Shaping a nanobody against Mytilus MIX23

A helical phenylalanine of the target, MIX23 from Mytilus, sits among side chains from the nanobody's framework and all three CDR loops. Every structure here is computed, and every binding change reflects how a prediction model rates the variant's interface, with nothing measured.

Target sequence: MAAPSGTGTNDVQSDYCNDFLQFNDILKQMRDIDDKIIYELNNTIPTKYFAKDLNIHDQCKSFYEQLDQSHRQRRSMISRCVTEASAHVNERKKEQQSDRDNVTLLKNLRKEQKKLHLVQQQVNIEEVIRDRTIKAYYERCRNAYKPPLDEPPVV

Starting nanobody: QVQLVESGGGLVQAGGSLRLSCAASGYTENIDIMGWFRQAPGKEREGVAAMYSMSGITLYADSVKGRFTISRDKGKNTVYLQMDSLKPEDTATYYCAAEERLRGGGQELHWGQGTQVTVSS

A model of the two together, with the target as the first chain:
Amino acid sequence: MAAPSGTGTNDVQSDYCNDFLQFNDILKQMRDIDDKIIYELNNTIPTKYFAKDLNIHDQCKSFYEQLDQSHRQRRSMISRCVTEASAHVNERKKEQQSDRDNVTLLKNLRKEQKKLHLVQQQVNIEEVIRDRTIKAYYERCRNAYKPPLDEPPVV
Amino acid sequence: QVQLVESGGGLVQAGGSLRLSCAASGYTENIDIMGWFRQAPGKEREGVAAMYSMSGITLYADSVKGRFTISRDKGKNTVYLQMDSLKPEDTATYYCAAEERLRGGGQELHWGQGTQVTVSS
Repeated sequence: MAAPSGTGTNDVQSDYCNDFLQFNDILKQMRDIDDKIIYELNNTIPTKYFAKDLNIHDQCKSFYEQLDQSHRQRRSMISRCVTEASAHVNERKKEQQSDRDNVTLLKNLRKEQKKLHLVQQQVNIEEVIRDRTIKAYYERCRNAYKPPLDEPPVV
Repeated sequence: QVQLVESGGGLVQAGGSLRLSCAASGYTENIDIMGWFRQAPGKEREGVAAMYSMSGITLYADSVKGRFTISRDKGKNTVYLQMDSLKPEDTATYYCAAEERLRGGGQELHWGQGTQVTVSS
């Protein structure tokens, strides 16, 4: 994952929140695991040979843990970028309020508002993707593995 | 036709390590799972570790968790089993296996020839 929840000095070099195209590409790559897991759930549960010895409980647990980790990382990434974009909009609003006739300041505000809007759309898209994935997971795994209570998908 | 070739078996002292390799060749597009089974004399063949081809998610038998690690190369045509902290009860013939999804549904399991692992006390 490109942006772990903990921040260090090297996180400045991978600031995808300032570039929506990079942000979107990274998020798309992180979402690939959902499609892979849905495919494998649909085609290997029931697996005939390996599941006999590597039981369905462990199989479902492993799938859930991978999904949960990815969903948490994507949520953190999107939430950080919404927070940063919101802060940029607020700063541009303060600047524009101090000089209301300045066309450059107004253009800067509109630019940041567009960035915020684009990142906020990813909150809704992510919710749809996670709901689809979790539904597919439970259709195959609900009777095999029950995830911990404090691990439900967020949003 | 999928062909599986194992290597890396041998004799090792308890507590030691071995790394098994399994090279897959032929038409591997429909292989959904690759992994390892083992069979000790007089016992049934049992699954040891497996890896899903698309996600890379790994599974392990309880008896080897924390000691064995399944992995693969970037080409995904070679699967490895790193066996650490080996015990005499790990002594067995180890087989690479690949589960193929068949056209029209169902699965078929392909086997390698096996490689002997012997752990002495």

Numbering is sequential along each chain. Each variant is made from, and compared with, the best design so far, called the incumbent.

Problem: What does L59->I do in the binder's CDR2?

Solution: Predicted affinity increases, and the mutation is kept. Isoleucine rests against target L54 and Q59 as leucine does, while binder Y52 gains contact with target T47. The different branching may let CDR2 settle more snugly.

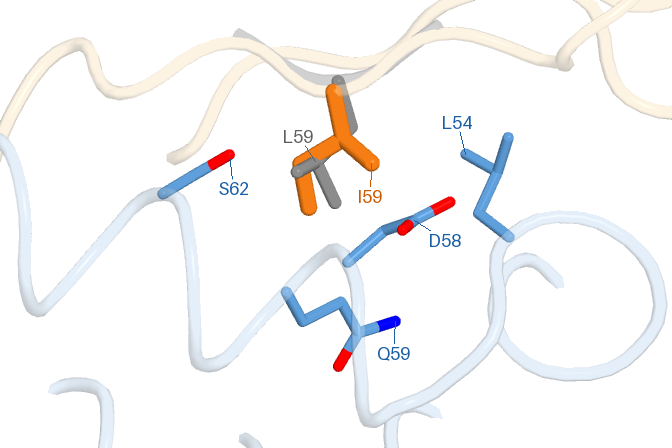
L59->I, with the old side chain gray, the new one orange, and target L54, D58, Q59 and S62 blue. These views use one predicted model apiece and draw its polar contacts as dashes; the description keeps to bonds found in a majority of the models.

Problem: How does S55->R in CDR2 fare?

Solution: Predicted affinity decreases sharply. Serine hydrogen-bonds to target E40 through both backbone and side chain. With arginine the model finds no reliable binding arrangement, perhaps because the long side chain cannot fit there.

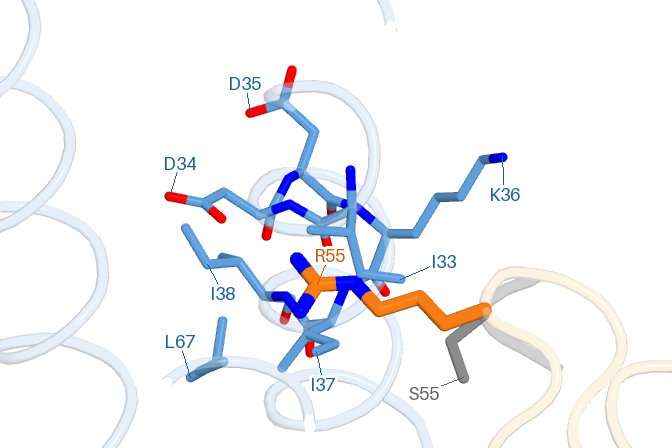
S55->R laid onto the incumbent's pose, near target I33, K36 and I37.

Problem: What follows from Y52->H in CDR2?

Solution: A large decrease in predicted affinity follows. Tyrosine lies against target E40, T44, T47 and F63 and hydrogen-bonds to Q59. The variant cannot be placed confidently, and its smaller, more polar ring probably covers this patch poorly.

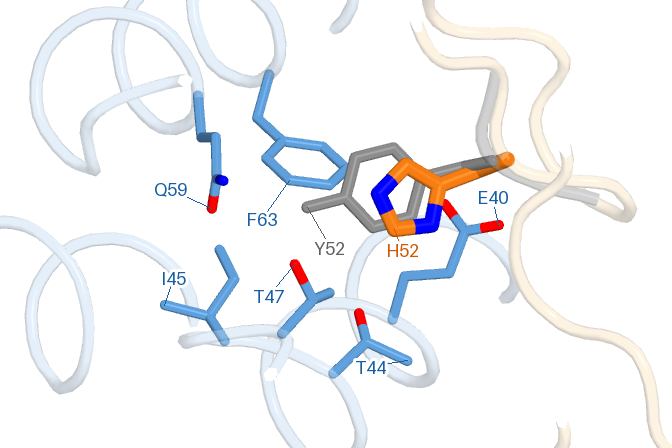
Y52->H laid onto the incumbent's pose, near target E40, T44 and F63.

Problem: What happens with the binder mutation S55->N?

Solution: Predicted affinity falls steeply, and the complex becomes uncertain. Asparagine can form hydrogen bonds, but its larger amide may be unable to copy serine's geometry at target E40.

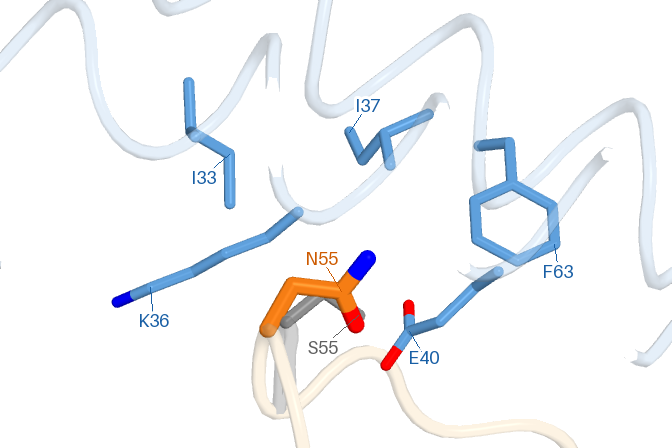
S55->N laid onto the incumbent's pose, near target K36, I37 and E40.

Problem: How does I57->S in CDR2 affect binding?

Solution: Predicted affinity decreases. Isoleucine touches target I37, S62, F63 and Q66, whereas serine keeps the F63 contact and hydrogen-bonds to Q66. That bond apparently does not repay the lost nonpolar packing.

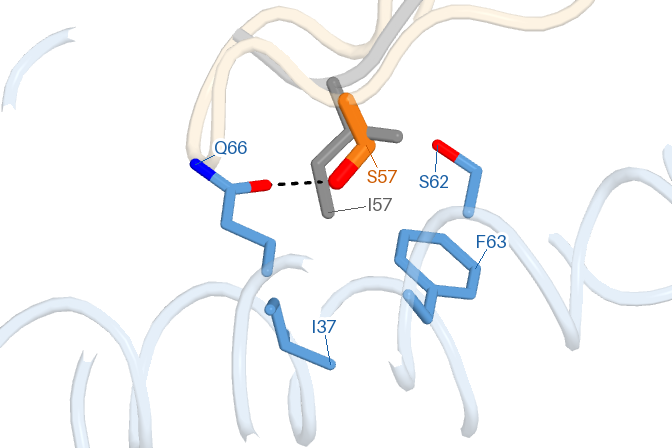
I57->S beside target I37, S62, F63 and Q66.

Problem: What does Y52->N do to the binder?

Solution: It greatly decreases predicted affinity, leaving no trustworthy model of the complex. A short polar amide presumably cannot replace the broad ring lying between target T44, T47 and F63.

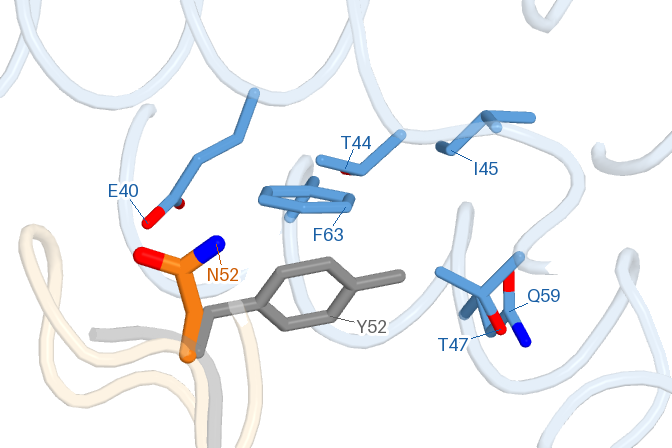
Y52->N laid onto the incumbent's pose, near target T44, T47 and F63.

Problem: Where does the binder mutation I59->H lead?

Solution: Predicted affinity drops far below the incumbent's. The variant's placement is uncertain, but a flat, polar ring plausibly suits the space by target L54 and Q59 less well than an aliphatic side chain.

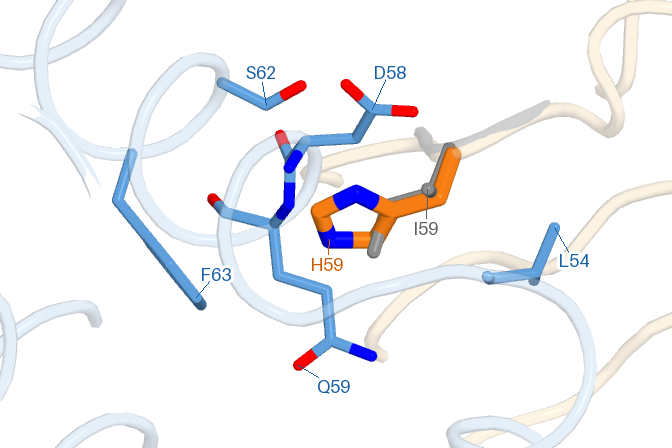
I59->H laid onto the incumbent's pose, near target L54 and Q59.

Problem: What is the effect of S55->G in the binder?

Solution: Predicted affinity decreases greatly, and no dependable pose emerges. Glycine cannot crowd the site, so bulk alone does not explain this position. Losing the hydroxyl that bonds to target E40 probably matters, and the loop may also loosen.

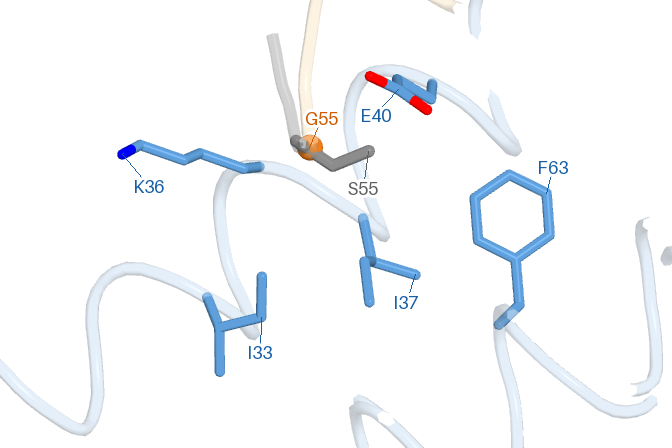
S55->G beside target K36, I37 and E40.

Problem: How does the binder respond to S55->L?

Solution: Its predicted affinity is much lower. Leucine makes contact with target K36, I37, E40 and F63, but the hydrogen bonds to E40 vanish. Together, the replacements suggest that this position needs both serine's small size and its hydroxyl.

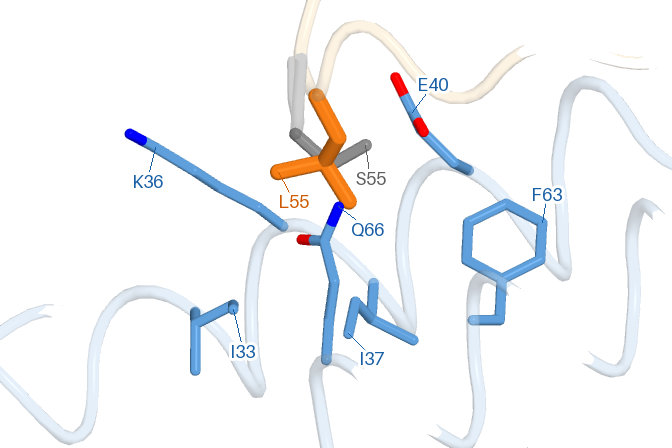
S55->L beside target K36, I37, E40 and F63.

Problem: What comes of M54->L in CDR2?

Solution: Predicted affinity increases, so the mutation joins I59 in the incumbent. Leucine preserves methionine's contacts with target K36, Y39 and E40, including the backbone hydrogen bond to E40. Binder Y52 now reaches target I45, while binder E99 gains contact with target K48 and a hydrogen bond to the Y49 backbone. The less flexible side chain may help seat the wider interface.

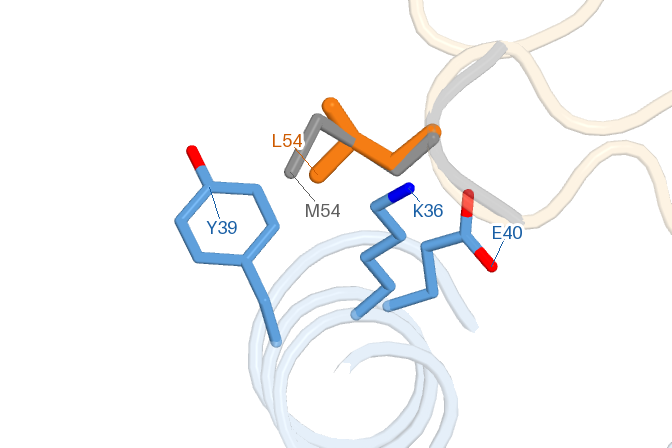
M54->L beside target K36, Y39 and E40.

Problem: How does Y52->F in the binder compare?

Solution: It raises predicted affinity and is carried forward. Phenylalanine retains the contacts with target E40, T44, I45, T47 and F63, and leans against Q59 where tyrosine forms a hydrogen bond. The ring seems to be what counts, with the hydroxyl dispensable.

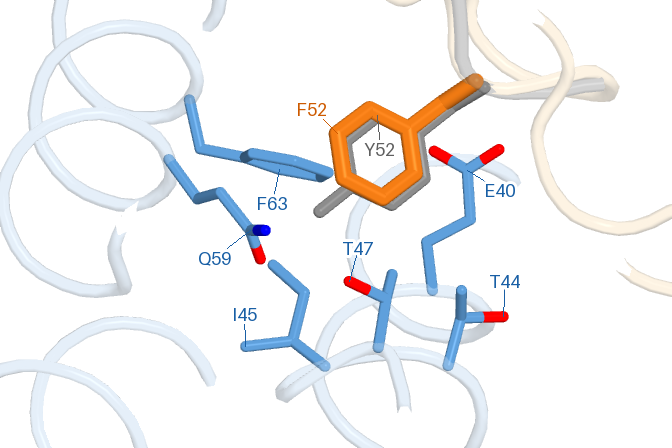
Y52->F among target E40, T44, I45, T47, Q59 and F63.

Problem: What does L109->N do in CDR3?

Solution: Predicted affinity decreases steeply. Asparagine still touches target Y49, but binder E99 loses its hydrogen bond to that residue's backbone, and binder I33 parts from target T47. Nonpolar leucine is probably the better partner for the aromatic ring.

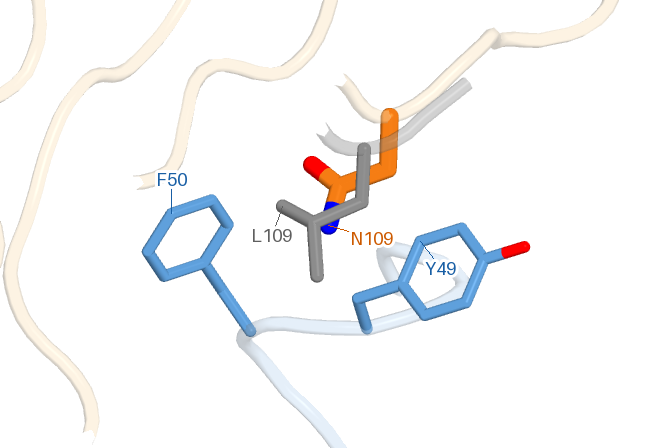
L109->N beside target Y49 and F50.

Problem: What happens with M34->I in CDR1?

Solution: Predicted affinity is essentially unchanged, and the incumbent keeps methionine. Either side chain only grazes target F50, which may explain the indifference.

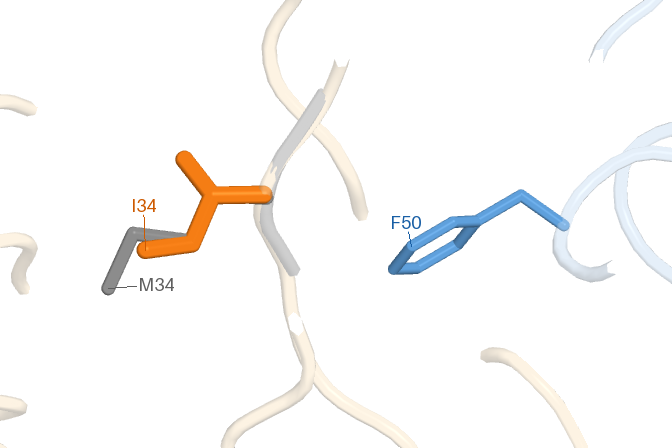
M34->I near target F50.

Problem: How does the binder fare with F52->M?

Solution: There is a large decrease in predicted affinity. Methionine holds on to target E40, T44 and F63 but misses I45, T47 and Q59. A new salt bridge between binder E44 and target K52 does not compensate. Hydrophobicity without the ring's shape appears insufficient.

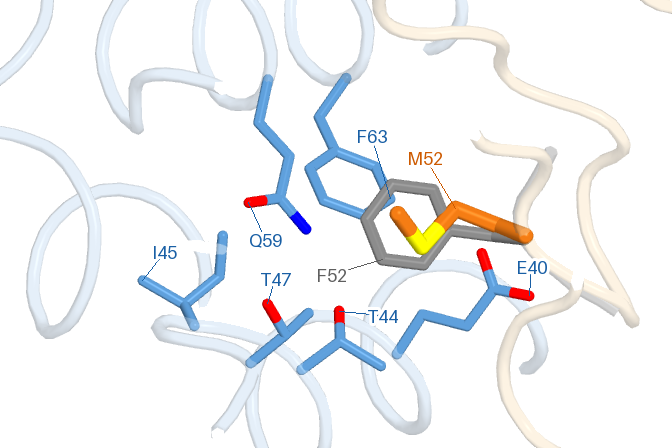
F52->M among target E40, T44, I45, T47, Q59 and F63.

Problem: What results from A50->I in CDR2?

Solution: Predicted affinity falls a long way. Alanine touches target F50, and isoleucine reaches target L54 as well. However, binder F52 loses target I45 and T47, and binder I33 shifts from target T47 to T44 and P46. The added bulk seems to push its neighbours out of place.

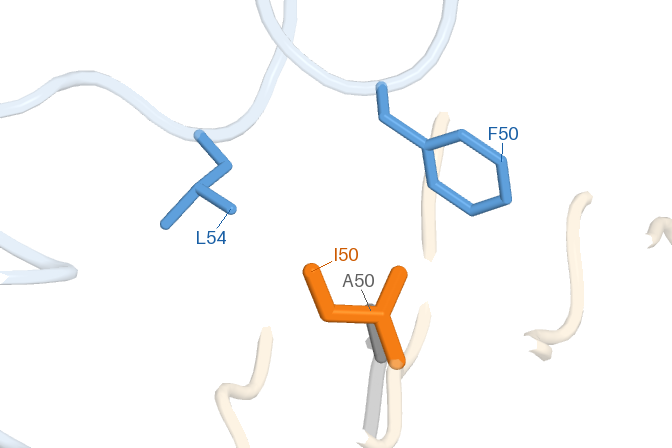
A50->I beside target F50 and L54.

The best design combines M54->L, Y52->F and L59->I. Its modelled interface is confident, and its predicted affinity is far above that of the start.

Final nanobody: QVQLVESGGGLVQAGGSLRLSCAASGYTENIDIMGWFRQAPGKEREGVAAMFSLSGITIYADSVKGRFTISRDKGKNTVYLQMDSLKPEDTATYYCAAEERLRGGGQELHWGQGTQVTVSS

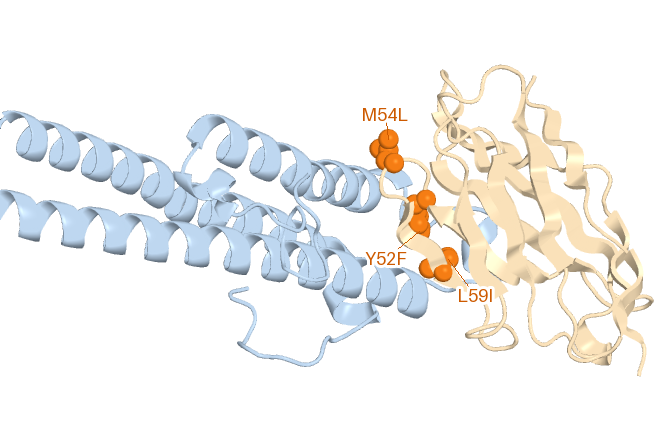
The final complex, with the target pale blue, the binder pale orange and the side chains that differ from the start as orange spheres.

Against MIX23, the predictions favor an interface carried largely by CDR2. Binder position 52 does best with phenylalanine spanning target T44, I45, T47 and F63, and position 55 with serine hydrogen-bonded to target E40. Branched aliphatic residues suit the surrounding binder positions: leucine at 54 against target K36 and Y39, isoleucine at 57 against target I37 and F63, and isoleucine at 59 against target L54.

At the target's aromatic pair, Y49 and F50, the predictions favor leucine at binder position 109 and a small alanine at 50. They argue against replacing binder S55, adding bulk at 50, giving up the six-membered ring at 52, or putting polar side chains at 57, 59 or 109.